# Designing a nanobody against a Methanobrevibacter protein adenylyltransferase

The target is a protein adenylyltransferase from Methanobrevibacter, or possibly one domain of it. The binder is a 121-residue nanobody with three recognition loops, CDR1, CDR2 and CDR3.

Target sequence: MSSNSNEILKYVLSNENQDLSIRNIAHQLNKDYKNIYNLIKKLSKENIIKIEKIGNSNIIKPLKNPNPYFFQAEYSRREDILKNSKIKNIFNLLSKFYFPRIVLLFGSYGKNIYNKHSDIDLMIISEEKYHENIDRKIKILPYDIHPVFLDFEEFKQSATKKEFNVVNEAIKQNIILNGIEDYYQLIKNIDK

Starting nanobody: QVQLQESGGGLVQAGGSLRLSCTYSGQISDVLAFGWFRQAPGKERETVATIKRRSGFTQYADAVKGRFTISRDNAKDTVYLEMNSLKPEDTAVYYCASGIISYNPNYYSNWGQGTQVTVSS

Here is the predicted structure of the unmutated complex.
Amino acid sequence: MSSNSNEILKYVLSNENQDLSIRNIAHQLNKDYKNIYNLIKKLSKENIIKIEKIGNSNIIKPLKNPNPYFFQAEYSRREDILKNSKIKNIFNLLSKFYFPRIVLLFGSYGKNIYNKHSDIDLMIISEEKYHENIDRKIKILPYDIHPVFLDFEEFKQSATKKEFNVVNEAIKQNIILNGIEDYYQLIKNIDK
Amino acid sequence: QVQLQESGGGLVQAGGSLRLSCTYSGQISDVLAFGWFRQAPGKERETVATIKRRSGFTQYADAVKGRFTISRDNAKDTVYLEMNSLKPEDTAVYYCASGIISYNPNYYSNWGQGTQVTVSS
């Protein structure tokens, strides 16, 4: 995958809550419109994105199937947020565990609208028997962290509900700290 | 769509015990957890104990660990809070709540009206 394709996917994944046109993407990335157009068409042909008509506009949506293109873009998004020392310390702490887990940043951090006073919202998806130990370790950190603990079944059950809930919020806008490939497998069959 | 009703509050001397009950009705299929919360005058509502509906996994605030027990009786559609070794600091209005997520009061969507617990020294 080209570095320009990765940049497009990184931007699209970071702005899923907005209706993004090719012109928006080209402007924000400071790239030539025709070059972005050609890359978008290629990504669409490869089933990475779709072009969806909403009203009078053609809007770019990521398909978010389990695919190396998305994984590479998600790793890049994680690298950016790990420049924040609070998030880096949380990531290092959580990386010492040896069991399967998915950790999502959501809320202001997931939306990339945080400031120095923002709470840190984490969704932690793992087998339930590990939740108390994770909670205890997180509480040692001197940050205002609001963890939400779910097992994989509870996540899936809440993700399929129509009413607004914290799981649906986290799915709409997040940064994946742990379990990028596992997260994509988990959401593969969830309608968005 | 889930209705909750607390009972069992009252006045008790320090060192005493109380058992709070929370009877629930309505559609609980969407409920992931029940919890007991409390609010003392001039303070924010805080978590006391939570129980996950399906697994029965429990969590307790540090201040009540070893003294309080949350439990659920499916046959009676009731969540209990058994409070032992009560202290004056436990004086508060106690609320039962249900929600999708267990650890933050803001993620609980259905609340009872509350029951007063007063612990005299």

Residues are numbered sequentially along each chain, not by an antibody scheme. All structures and binding changes here are computational predictions, not experimental observations.

The site spans helices, strands and loops, mixing charged and hydrophobic side chains. At the start, the binder's CDR1 meets target E154, Q157 and K161, CDR2 meets E128 and E154, and CDR3 meets N165 and V166. Each design changes the running best, which is initially the starting nanobody.

## Design 1: D30Q + I101F

Binder D30, in CDR1, packs against target K161 and forms a salt bridge with it. I101, in CDR3, only grazes target V148 and L150.

The predicted change in binding is a decrease, and no reliable pose emerges. Neutral glutamine cannot keep the salt bridge, and phenylalanine may crowd the loop, but either could be responsible.

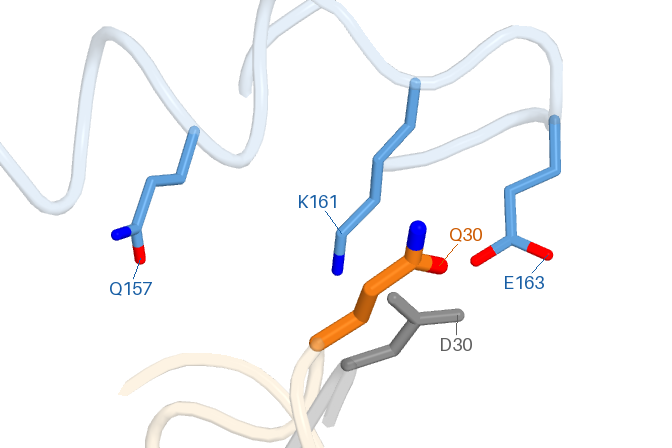
D30Q near target Q157, K161 and E163, with the old side chain gray, the new one orange and target residues blue. Throughout, dashed lines are the polar contacts of just the one model drawn; the discussion ignores those that don't recur across predictions.

## Design 2: I101G + Y103M

Both positions lie in CDR3 and touch the target lightly, I101 at V148 and L150, and Y103 at P147.

Introducing these changes leaves predicted affinity about the same, and they are not kept. Neither new residue holds a steady contact. Elsewhere, binder R54 pairs with target D151, S102 meets V148 and Y107 meets F106, while K52 stops packing against E154. The old side chains probably contribute little in this pose.

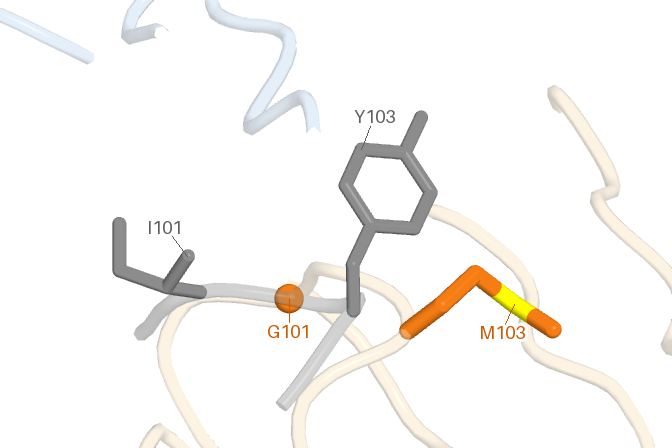
I101G + Y103M, with the old binder laid onto the new pose and no target residue close enough to draw.

## Design 3: K52I + I100S

Binder K52, in CDR2, lies against target E154 and forms a salt bridge with it. I100, in CDR3, rests on target N165.

Predicted binding is down against the running best, and the binder's placement becomes uncertain. Losing the charge pair, shrinking the packing side chain, or both could explain this.

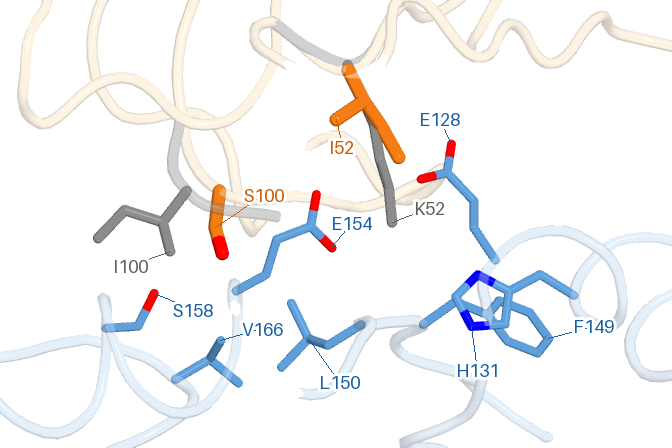
K52I + I100S, laid onto the earlier pose, near target E128, E154 and V166.

## Design 4: L32N + F57I

Binder L32, in CDR1, packs against target E154, and F57, in CDR2, against target E128.

This variant is predicted to engage the target less strongly, with no dependable pose. Even a glutamate offers a nonpolar stretch to pack against, which polar asparagine or the smaller, branched isoleucine may cover poorly.

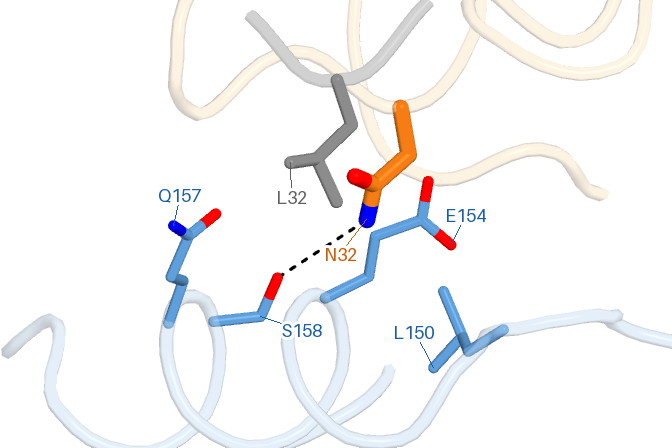
L32N near target L150, E154, Q157 and S158.

## Design 5: N104K + N106R

Neither of these CDR3 asparagines has a steady contact with the target.

The prediction is improved binding, and this design becomes the running best. Binder K104 forms salt bridges with target D119 and D121 and packs against H146, while R106 pairs with target E169. Long, positive side chains apparently reach acids that short, neutral ones leave unused, though their separate contributions are unknown.

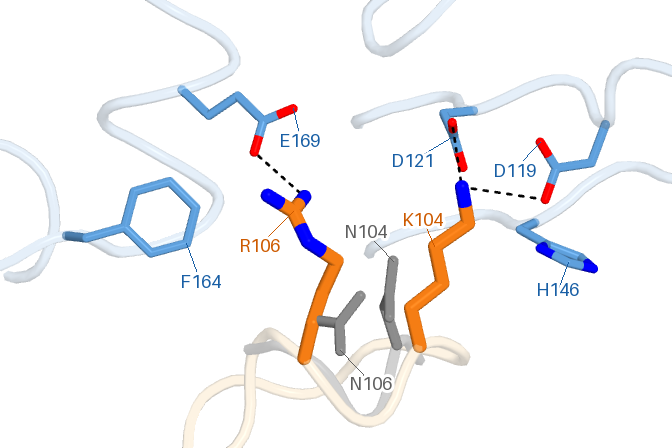
N104K + N106R, with the old binder laid onto the new pose, near target D119, D121, H146 and E169.

## Design 6: Y107M

In the running best, binder Y107 in CDR3 sits against target F164, V166 and E169, and hydrogen-bonds to E169.

Following this change, the binder is expected to bind far more weakly, and no convincing pose remains. Methionine is hydrophobic but lacks tyrosine's flat ring and hydroxyl. Because this is a lone change, it points to Y107 as an anchor.

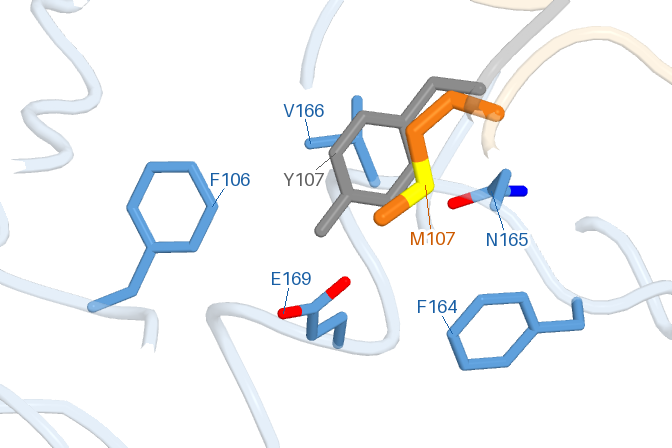
Y107M near target F106, F164, V166 and E169.

## Design 7: Q59F

Binder Q59, in CDR2, packs against target F149.

The computed effect on binding is a decrease. F59 makes no steady target contact. An aromatic neighbor might seem to invite another ring, but the rigid phenylalanine probably cannot lie where flexible glutamine does.

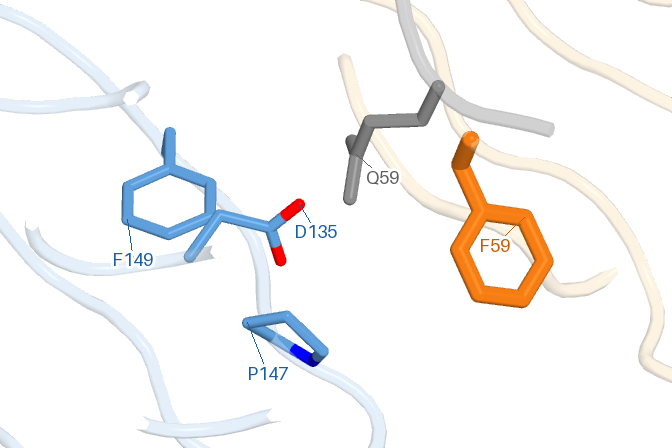
Q59F near target D135, P147 and F149.

## Design 8: K104R + Y107N

Binder K104 pairs with target D119 and D121 and touches H146. Y107 holds target F164, V166 and E169.

Introducing this pair sharply lowers predicted affinity and leaves the pose unresolved. Arginine preserves the charge, whereas asparagine gives up the ring and its reach. Given Design 6, losing tyrosine is the likelier cause.

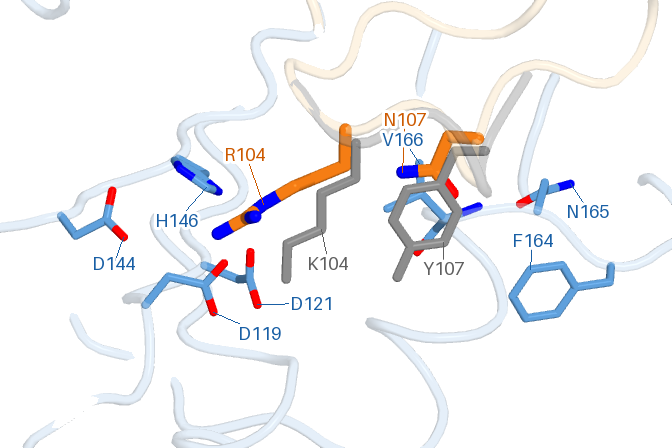
K104R + Y107N, laid onto the earlier pose, near target D119, D121, F164 and V166.

## Design 9: I101T + K104N

Binder I101 brushes target V148 and F149. K104, bridging to target D119 and D121, returns to its starting identity.

Modelled binding is down, so the running best stays. T101 makes only light contact, and N104 hydrogen-bonds to target H146. The pose shifts: binder R106 takes over D119 and D121, D30 approaches the like-charged target E163, and F57 and Q59 lose their packing. Removing the lysine may draw R106 toward the vacated acids at CDR2's expense, although I101T could contribute.

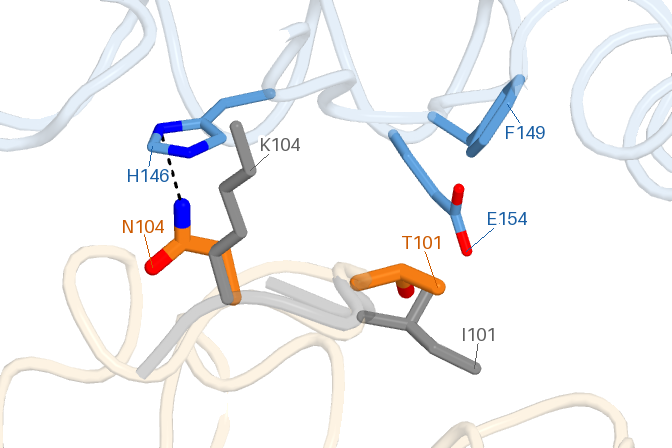
I101T + K104N, with the old binder laid onto the new pose, near target H146, F149 and E154.

## Design 10: S102L + Y107H

In CDR3, binder S102 skims target V148, while Y107 lies against target F164, V166 and E169.

The variant is predicted to engage the target much less strongly, and it cannot be placed reliably. Histidine is aromatic, but its smaller, more polar ring may not reproduce tyrosine's packing and hydrogen bond. Leucine may also be too bulky at 102.

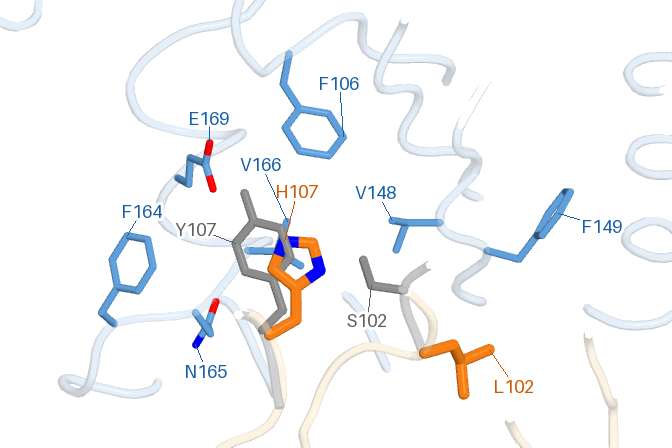
S102L + Y107H near target V148, F164, V166 and E169.

## Design 11: R54K + F57L

In CDR2, binder R54 has no steady target contact, and F57 now rests on target H131 and E132.

Binding is predicted to improve, making this the running best. Binder K54 packs against target E128 and forms a salt bridge with D151, while L57 meets E132 and F149. Binder S55 gains a backbone hydrogen bond to E128, and Q59 trades its F149 packing for a hydrogen bond to the P147 backbone. K52 loses a hydrogen bond to the F149 backbone. Together, the smaller side chains may seat CDR2 better.

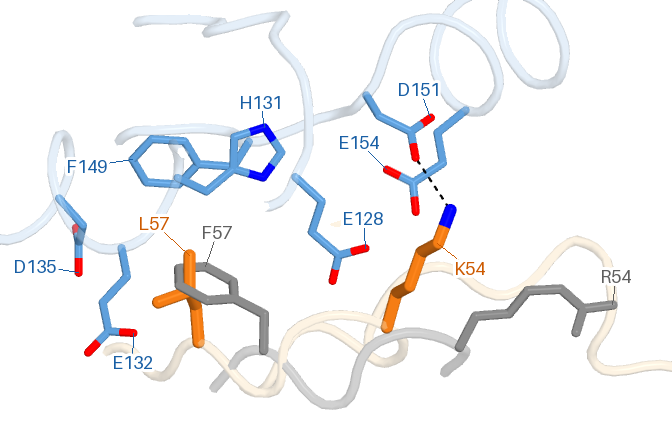
R54K + F57L near target E128, E132, F149 and D151.

## Design 12: S55Y + Y107R

Binder S55, in CDR2, packs against target E128 and shares a backbone hydrogen bond with it. Y107 still contacts target F164, V166 and E169.

After these changes, expected binding is far weaker, with no trustworthy pose. Arginine could in principle pair with E169, but charge seems a poor substitute for the tyrosine ring. The bulkier residue at 55 may add to the loss.

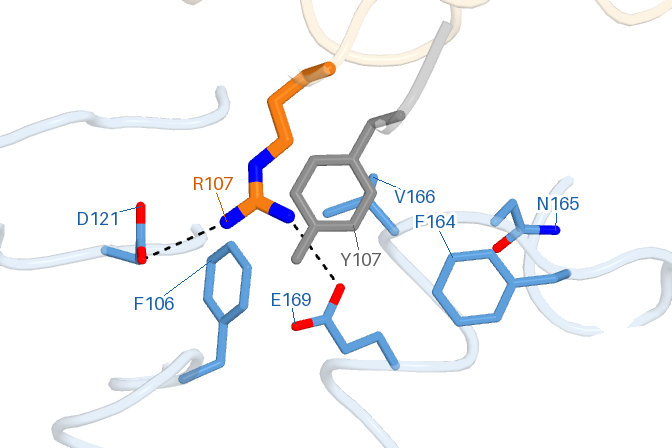
Y107R near target F106, F164, V166 and E169.

## Design 13: L32R

Binder L32, in CDR1, lies against target E154.

The predicted result is a decrease in binding. Rather than pairing with E154, R32 hydrogen-bonds to target Q157 and sits near the positive K161. Binder D62, in the framework, also approaches the negative target D144. Lost packing and charge repulsion plausibly outweigh the new bond.

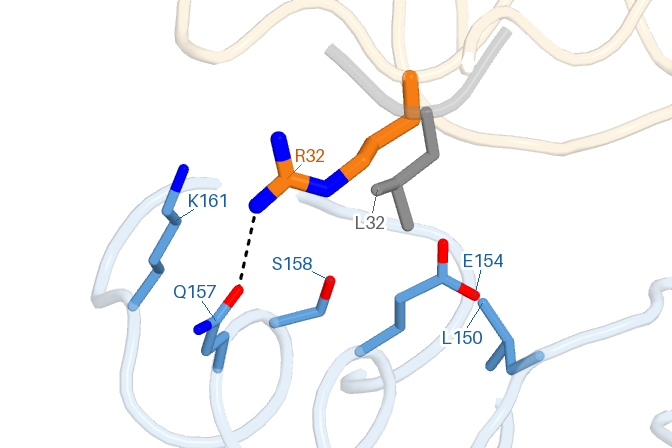
L32R near target E154, Q157 and K161.

## Design 14: Y103T + K104R

Binder Y103 now packs against target H146, and K104 pairs with target D119 and D121.

Introducing these changes reduces computed affinity. Yet T103 both packs against and hydrogen-bonds to H146, and R104 keeps the salt bridges. The contacts do not explain the loss.

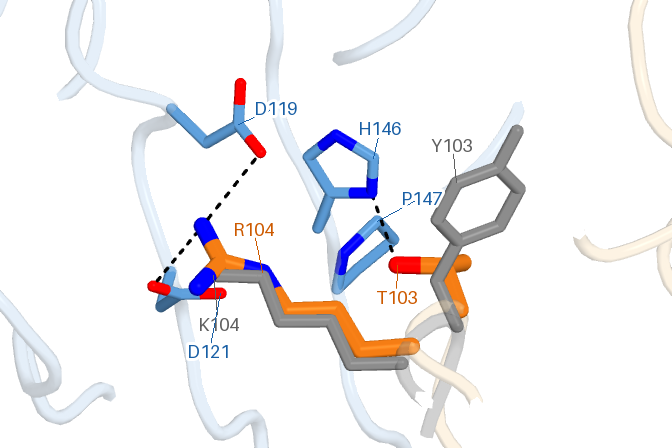
Y103T + K104R near target D119, D121, H146 and P147.

## Design 15: S102G

Binder S102, in CDR3, makes only glancing contact with target V148.

Predicted binding is up, and this design becomes the running best. G102 still just grazes V148. Binder K52 regains its hydrogen bond to the target F149 backbone, and I100 exchanges V166 for K161. However, K54 loses its salt bridge with D151, and D62 nears D144. The benefit is probably indirect, with glycine's flexibility letting the loop settle.

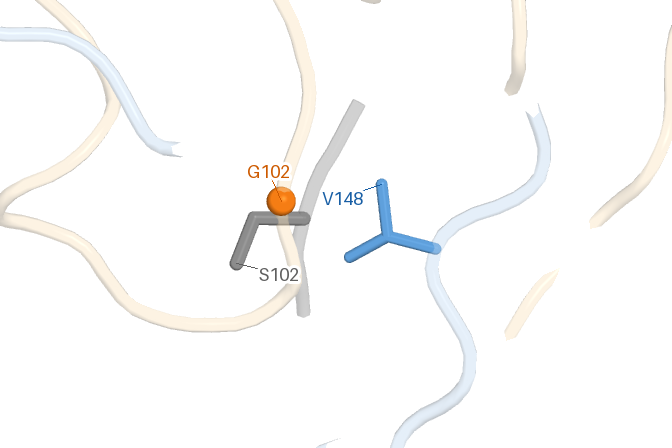
S102G beside target V148.

## Design 16: L57F + I100Y

Binder L57 packs against target H131, E132, D135 and F149, and I100 against target K161 and N165.

This variant is modelled to engage the target less strongly and is not kept. F57 loses H131, while Y100 adds packing and a hydrogen bond with target E163. Binder K52 and S55 gain polar contacts with E128, and I101 reaches E154, but L32 leaves E154 and T58 loses its backbone hydrogen bond to K139. The larger rings may displace contacts worth more than those gained.

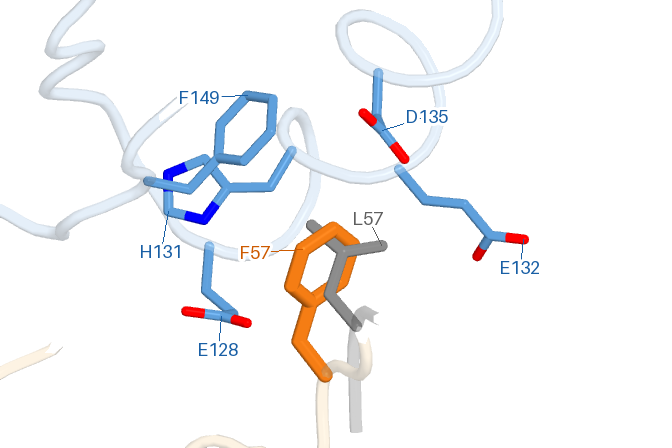
L57F near target H131, E132, D135 and F149.

## The overall best design

Design 15 is the overall best, carrying R54K + F57L + S102G + N104K + N106R. It is predicted to bind far better than the start, and its interface is modelled with confidence.

Final nanobody: QVQLQESGGGLVQAGGSLRLSCTYSGQISDVLAFGWFRQAPGKERETVATIKRKSGLTQYADAVKGRFTISRDNAKDTVYLEMNSLKPEDTAVYYCASGIIGYKPRYYSNWGQGTQVTVSS

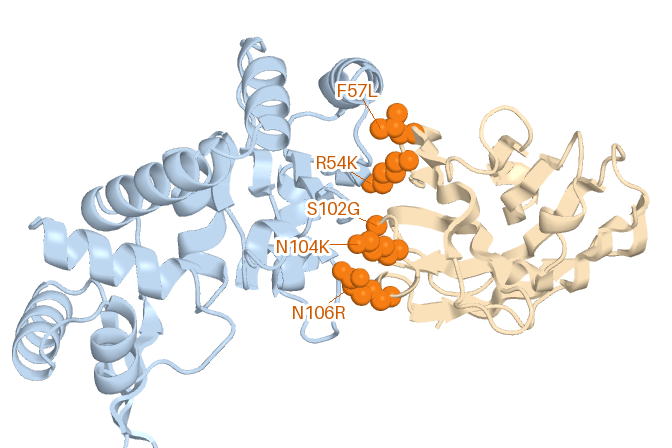
The final complex, with the target pale blue, the binder pale orange and side chains that differ from the start shown as orange spheres.

## What this target wants from a binder

The predictions favor a CDR3 that combines an aromatic anchor with positive charge. Binder Y107 covers target F164 and V166 and hydrogen-bonds to E169, and every design that replaces it suffers a large predicted loss. K104 matches target D119 and D121, and R106 matches E169. Around them, the predictions favor flexible glycine at 102, isoleucine at 100 against K161 and N165, and tyrosine at 103 against H146.

In CDR2, they favor a medium-sized leucine at 57 against target H131, E132, D135 and F149, together with lysine at 54. K52 supplies a positive partner for E154, small S55 fits against E128, and polar Q59 reaches the P147 backbone. In CDR1, acidic D30 complements target K161, and nonpolar L32 packs against E154. Many of these preferences come from paired changes and so remain tentative.

The clearest things to avoid are replacing Y107, placing arginine at 32 near target K161, and putting phenylalanine at 59. The predictions reward charges that can reach their partners and side chains that leave neighboring contacts intact, more than added bulk.